User: My target is the acyl carrier protein AcpXL from Pseudomonadota: MSTTFDKVAKIIADTSEIDIDTITPESHTIDDLGIDSLDFLDIVFAIDKEFGIKVPLEKWTQEVNDGKASTDDYFVMKNLCAKIDALVAAKTA

My starting antibody Fv is: VH: QVQLVQSGAEVKKPGASVKVSCKASGYTFTLHPINWMRQAPGQGLEWMGWINPKNGETTYADKFQGRVTFTLDTSISTAYMELSRLRSDDTAVYYCARLSASDFAEHYWGQGTLVTVSS VL: DVVMTQSPLSLPVTLGQPASISCRSSQSVVGILGFIQLHWYLQKPGQSPQLLIYLASNRASGVPDRFSGSGSGTDFTLKISRVEAEDVGVYYCMQYSQGLYTFGQGTKLEIK

The two are predicted to dock like this:
Amino acid sequence: MSTTFDKVAKIIADTSEIDIDTITPESHTIDDLGIDSLDFLDIVFAIDKEFGIKVPLEKWTQEVNDGKASTDDYFVMKNLCAKIDALVAAKTA
Amino acid sequence: QVQLVQSGAEVKKPGASVKVSCKASGYTFTLHPINWMRQAPGQGLEWMGWINPKNGETTYADKFQGRVTFTLDTSISTAYMELSRLRSDDTAVYYCARLSASDFAEHYWGQGTLVTVSS
Amino acid sequence: DVVMTQSPLSLPVTLGQPASISCRSSQSVVGILGFIQLHWYLQKPGQSPQLLIYLASNRASGVPDRFSGSGSGTDFTLKISRVEAEDVGVYYCMQYSQGLYTFGQGTKLEIK
């Protein structure tokens, strides 16, 4: 498991009172884990702080609204972690 | 596989109460609210409210406030809807559903429970 | 309360022809995260409702690509590019906002 997954899983578990052991790479962060929208915003802020990035949540949601991406592309744990890793890499380039 | 299985059809007299059960399987029951809807014969769907199994919090649609009660038995992953002071216009199919509470739509519906209210 | 208005309420269609169903909300259905909280269901005769389109334009799993959703603001449309016999049933739009769900009145699609 990448350290990104471990860090994000801890943020989710701490924010949403979810047993960290129920979080898998295949978990959908909202539908499978039952995270409400306010808690999800707090999770994004914690991710921004932890990784020193700015998650472009508005862009992601607009792409889904436009049918250009699915919710899975951004909100399944393995895909979310891959997006975070890409944002971190772009920052340090 | 997510499954919601409801109790069988009921026939009631006006003034009585009915309690419909909804047994959930295939997911962690406490992570997802259970919604209740109804559909009178030949009519559209009507949302009645929801209960959050995480904390027992309920929201009732205004039309049903004071007559409907949602409860849970988390030990058997089951939600209940009780409607009191039944009238003939409460005759409907009642559905439980796991609807997305958080913007995403994996939506699962029970098979429905026909409640008939007649004198 | 948000009122959802569908039109038409009855939609007879010839097999193989397109169909279009309109849904209008009395206020915005955009949630806190920015998603358009507008969904479409099909209730086939004798069945529970099943999800067709979520978040205005996203097809649910297993839904054929002849179904598409679009719209923004308060005006939304479901389109079927070529109606098949299996598409018969009642179509509902549904919104979620401020902790409440609201259905449109339904559109009954029939083969004429």
């Amino acid at each position: 498991m990448s350290t990104t997954f471990d860090k994000v899983a801890k943020i989710i578990a701490d924010t949403s009172e979810i047993d960290i052991d129920t979080i898998t790479p295949e978990s959908h962060t909202i539908d499978d884990l039952g995270i409400d929208s306010l808690d999800f915003l707090d999770i994004v802020f914690a991710i921004d702080k932890e990784f020193g990035i700015k998650v472009p949540l508005e862009k992601w949601t607009q792409e889904v609204n436009d049918g250009k991406a699915s919710t899975d592309d951004y909100f399944v744990m393995k895909n979310l972690c891959a997006k975070i890793d890409a944002l971190v890499a772009a920052k340090t380039a | 596989q997510v499954q919601l299985v409801q109790s069988g059809a009921e026939v009631k007299k006006p003034g009585a109460s009915v309690k419909v059960s909804c047994k959930a399987s295939g997911y962690t029951f406490t992570l997802h609210p259970i919604n209740w809807m109804r559909q009178a014969p030949g009519q559209g769907l009507e949302w009645m409210g929801w209960i959050n199994p995480k904390n027992g919090e309920t929201t009732y649609a205004d039309k049903f406030q004071g007559r409907v009660t949602f409860t849970l038995d988390t030990s058997i992953s089951t939600a209940y809807m009780e409607l009191s002071r039944l009238r003939s216009d409460d005759t409907a199919v009642y559905y439980c559903a796991r609807l997305s509470a958080s913007d995403f739509a994996e939506h699962y519906w029970g098979q429905g429970t026909l409640v008939t209210v007649s004198s | 309360d948000v009122v959802m208005t569908q039109s038409p309420l009855s939609l007879p269609v010839t097999l193989g022809q397109p169909a279009s169903i309109s849904c209008r909300s009395s206020q915005s259905v955009v949630g806190i995260l920015g998603f358009i909280q507008l969904h479409w269901y099909l209730q086939k005769p004798g069945q529970s409702p099943q999800l067709l389109i979520y978040l205005a334009s996203n097809r649910a799993s297993g839904v054929p690509d002849r179904f598409s959703g679009s719209g923004s603001g308060t005006d939304f449309t479901l389109k079927i590019s070529r109606v098949e016999a299996e598409d018969v049933g009642v179509y509902y739009c549904m919104q979620y906002s401020q902790g409440l769900y609201t259905f449109g009145q339904g559109t009954k699609l029939e083969i004429k």

How does it sit on the target?

Reply: All structures and binding outcomes here are computed, not measured. Numbering is sequential along each chain; H: and L: mark the antibody's heavy and light chains, and target residues have no prefix.

In CDR-L1, L:I32, L:L33 and L:F35 cover a largely hydrophobic surface including L38, F40, L41, V64 and F75, while the loop's backbone hydrogen-bonds to N65. The heavy chain gathers around I30 and the acidic pair D31 and D32.

User: What does L:S57A do in CDR-L2?

Reply: L:S57A is predicted to bind better and becomes the parent sequence, the basis for further replacements. Serine hydrogen-bonds to the backbone of N65 and G67, whereas alanine only grazes that stretch. Those bonds may not repay the cost of stripping water from the hydroxyl.

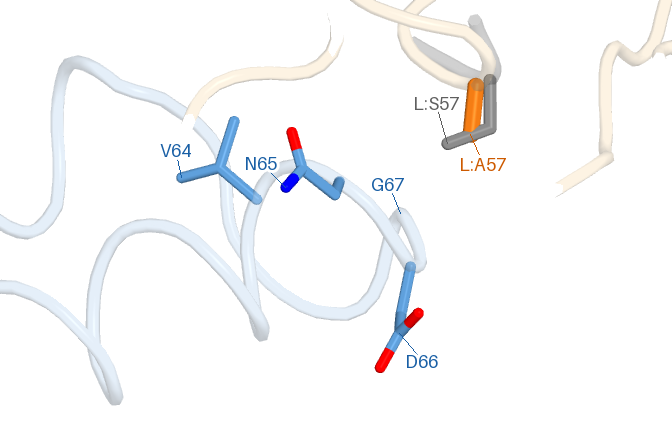
L:S57A near V64, N65, D66 and G67, with the old side chain gray, the new one orange and target residues blue. Here and below, any dashes link polar atoms that lie close in one sampled model; some don't hold up in repeat predictions, and the text doesn't count them.

User: And L:F35Q?

Reply: Computed binding goes down sharply. Phenylalanine rests against T61, V64 and F75, and the glutamine candidate cannot be placed reliably. A polar amide is probably a poor substitute for a ring in this greasy patch.

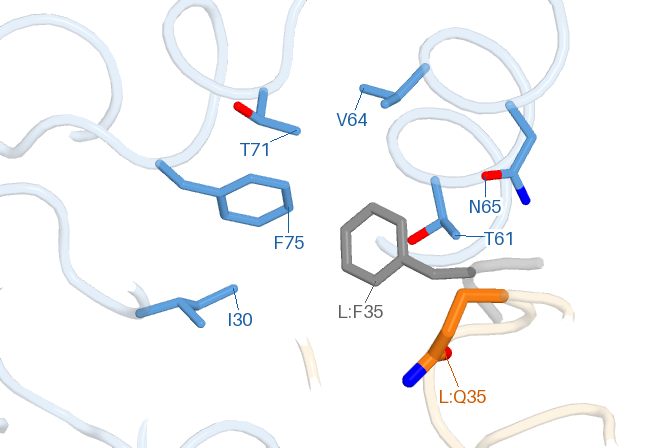
L:F35Q among T61, V64, T71 and F75.

User: What about L:L33M with L:F35I?

Reply: The pair is predicted to bind far worse. In the parent sequence, L:L33 meets S37, F40 and L41 while L:F35 reaches F75; the candidate has no dependable binding geometry. Both replacements are hydrophobic, so shape seems to matter, though their effects cannot be separated.

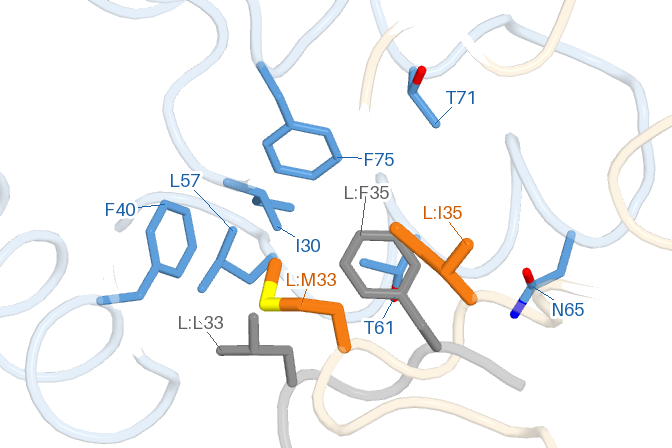
L:L33M and L:F35I near F40, T61 and F75.

User: How does H:S102W fare in CDR-H3?

Reply: The modelled interaction gets weaker. In the parent sequence, serine hydrogen-bonds to the backbone of I35; tryptophan instead lies against I30, D36 and S37. The added surface apparently does not make up for losing a small polar group.

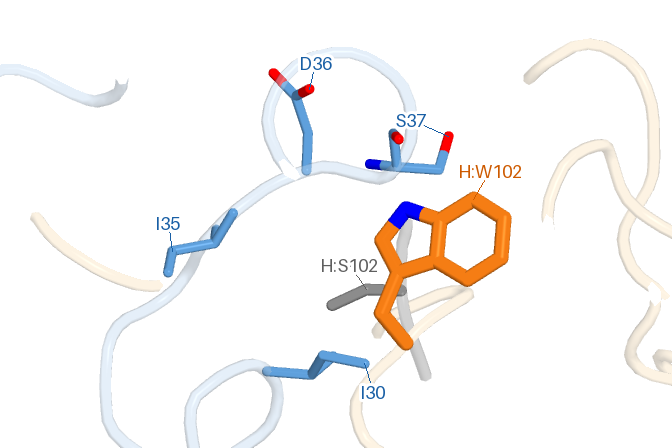
H:S102W beside I30, I35, D36 and S37.

User: Suppose H:A101P and H:E106L come together in that loop?

Reply: Computed binding goes up, and both enter the parent sequence. Proline brushes I30 and D31 where alanine brushes S37, and leucine, with no consistent contact, replaces a glutamate near D31. H:S102 gains hydrogen bonds to D31 and H:H32 settles against it, although H:F104, L:I32 and L:L33 give up some contacts. Loop stiffening or reduced charge repulsion could each contribute.

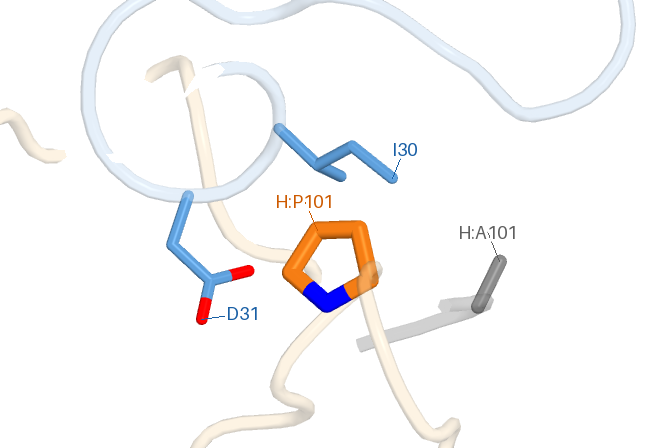
H:A101P near I30 and D31, with the old binder superposed on the new pose.

User: What happens with H:S102V?

Reply: The modelled interaction gets much weaker. Serine now nestles against I30 and F75 and bonds to D31 through both backbone and side chain. Valine yields no reliable placement, plausibly because it lacks the hydroxyl and adds a branch.

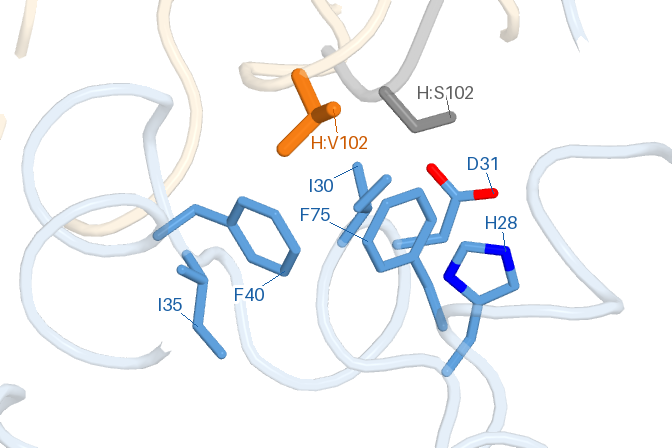
H:S102V near I30, D31 and F75.

User: And L:I36N, in CDR-L1?

Reply: This candidate is predicted to bind worse. Asparagine keeps the backbone hydrogen bond to N65 but loses isoleucine's packing there, and L:I32 comes away from L38.

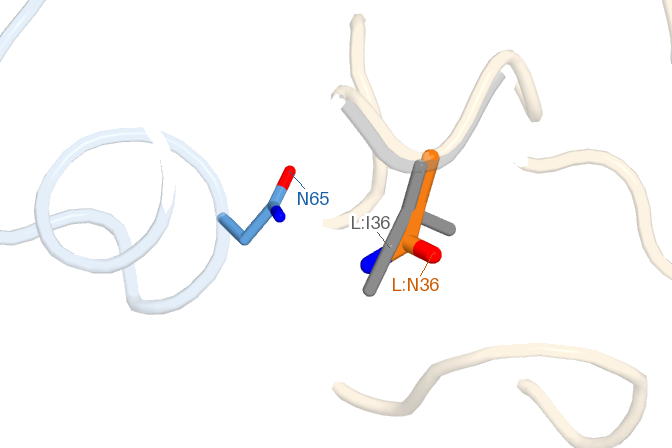
L:I36N beside N65.

User: How about L:I36H?

Reply: Computed binding goes down here too. Histidine retains both the backbone bond and the packing against N65, so the contacts do not explain the difference.

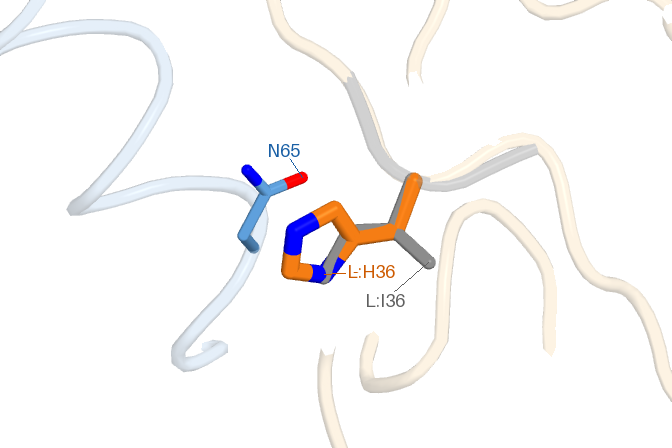
L:I36H beside N65.

User: What if L:A57S puts the serine back?

Reply: The modelled interaction gets weaker, so alanine stays. Its light touch gives way to hydrogen bonds with the backbone of V64, N65 and G67, but L:L55 loses its packing against V64. Extra hydrogen bonds need not improve an interface.

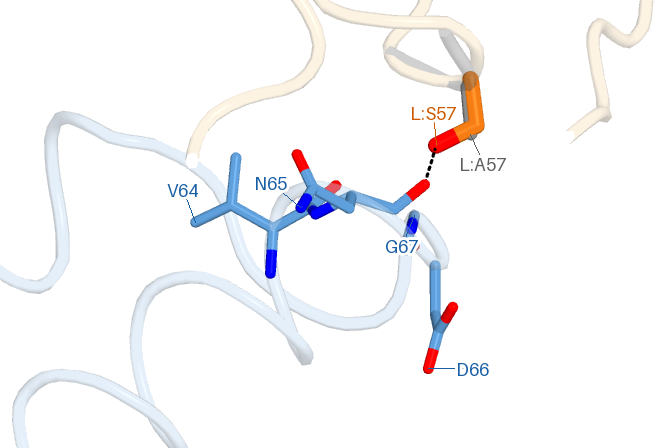
L:A57S alongside V64, N65, D66 and G67.

User: What does H:S100T do in CDR-H3?

Reply: It is predicted to bind better and joins the parent sequence. Both residues merely skim D31, but L:I32 regains contact with L41. The effect may be indirect, with the branched threonine steadying the loop.

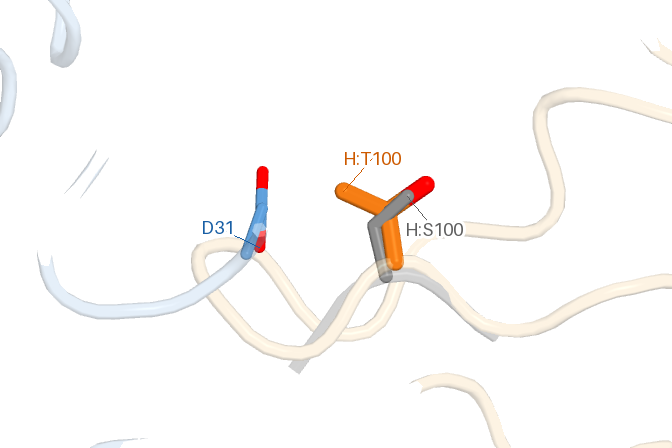
H:S100T next to D31.

User: And H:L31R, in CDR-H1?

Reply: Computed binding goes down steeply. Leucine leans on D32, while arginine makes only glancing contact with E17 and L38. H:H32 also loses its hold on D31, as does L:L55 on V64. Despite the acidic surface nearby, the long, positive side chain appears to unsettle the interface.

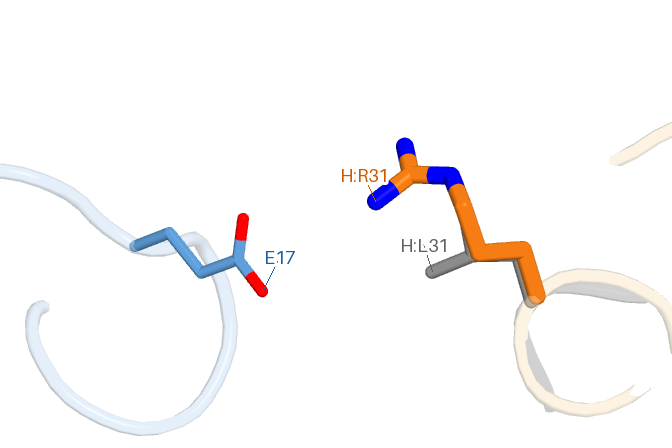
H:L31R near E17, with the old binder superposed on the new pose.

User: How does L:A56E compare?

Reply: It is predicted to bind far worse. This CDR-L2 alanine just reaches N65, and with glutamate the complex has no trustworthy arrangement. Added bulk or repulsion from an acidic target could be responsible.

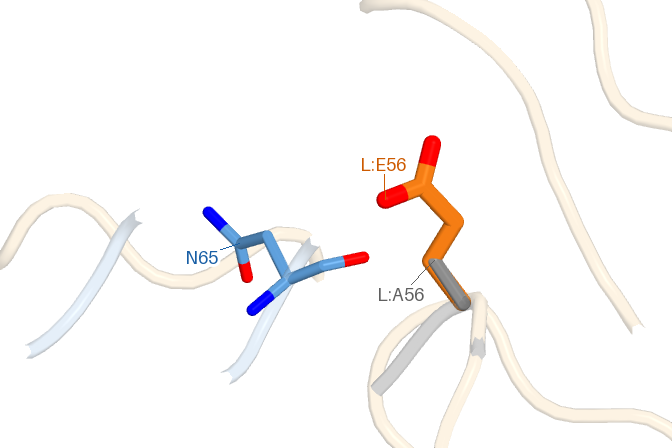
L:A56E near N65, with the candidate superposed on the parent's pose.

User: What about H:P101I?

Reply: The modelled interaction gets weaker. Isoleucine presses on I30, which proline only brushes, but L:I32 loses L38 and L41. Proline may support a loop shape that lets both chains sit well.

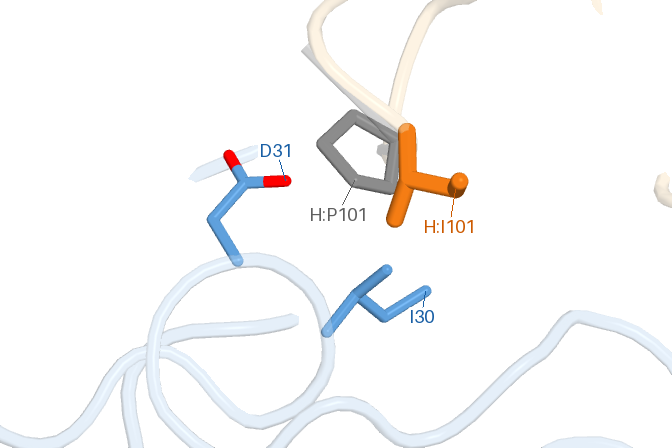
H:P101I beside I30 and D31.

User: And H:L31D with L:L33I?

Reply: Together they are predicted to bind worse. Aspartate trades packing on D32 for a like charge beside it, while isoleucine keeps S37 and F40 but misses L41 and F75. The H:H32 bond to D31 and the L:I32 contact with L41 also disappear. Either replacement could account for the drop.

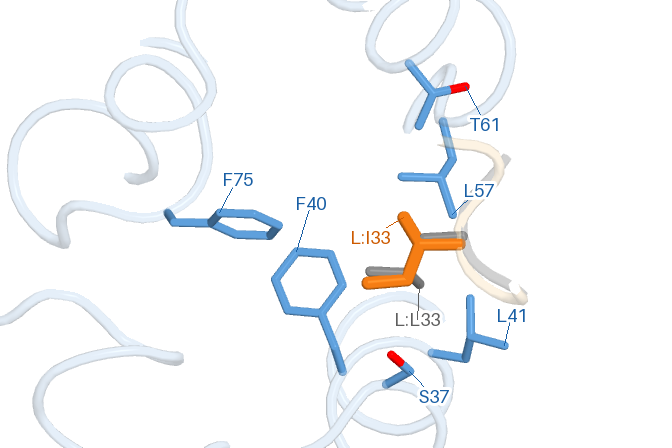
L:L33I among S37, F40, L41 and F75.

User: What comes of H:S102F with L:N58H?

Reply: Computed binding goes down a long way. The pair removes the serine that bonds to D31 and the CDR-L2 asparagine that bonds to the backbone of V64, and no clear binding mode emerges. Crowding at H:102 would fit the other replacements there, but L:N58H may contribute.

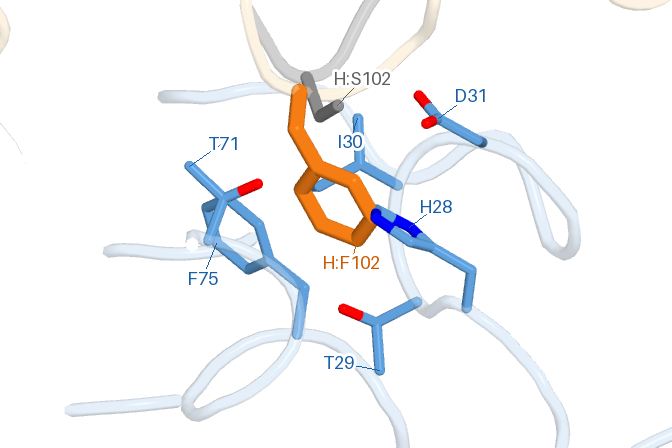
H:S102F near I30, D31 and F75, with the candidate superposed on the parent's pose.

User: Which candidate ranks highest overall?

Reply: The one carrying L:S57A, H:S100T, H:A101P and H:E106L. It is predicted to bind far better than the start, with a confidently modelled interface.

Its sequence is: VH: QVQLVQSGAEVKKPGASVKVSCKASGYTFTLHPINWMRQAPGQGLEWMGWINPKNGETTYADKFQGRVTFTLDTSISTAYMELSRLRSDDTAVYYCARLTPSDFALHYWGQGTLVTVSS VL: DVVMTQSPLSLPVTLGQPASISCRSSQSVVGILGFIQLHWYLQKPGQSPQLLIYLAANRASGVPDRFSGSGSGTDFTLKISRVEAEDVGVYYCMQYSQGLYTFGQGTKLEIK

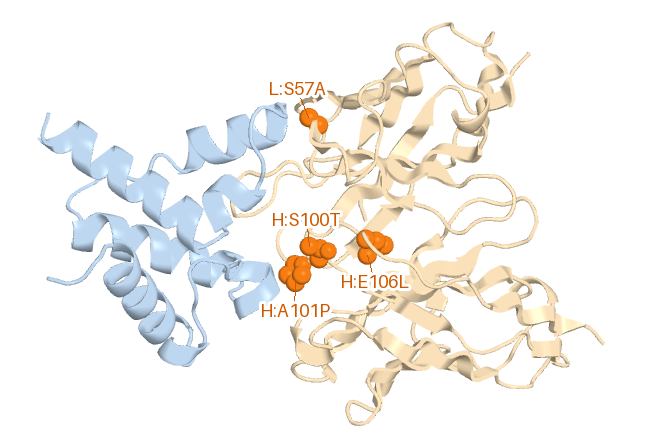
The whole final complex, with the target pale blue, the binder pale orange and side chains that differ from the start as orange spheres.

User: So what does this target want from a binder?

Reply: The predictions favor a hydrophobic CDR-L1 of particular shape: L:I32 and L:L33 over S37 to L41, an aromatic L:F35 against T61, V64, T71 and F75, and L:I36 against N65. In CDR-L2, they favor small alanines at L:56 and L:57, with L:L55 and L:N58 holding V64.

On the heavy chain, they favor leucine at H:31 against D32, with H:H32 and a small, hydroxyl-bearing H:S102 bonding to D31. H:T100, H:P101 and H:L106 accompany this arrangement while making little direct contact.

They disfavor either charge at H:31, glutamate at L:56, larger hydrophobic residues at H:102, polar replacements at L:35 or L:36, and new local contacts that come at the expense of packing elsewhere.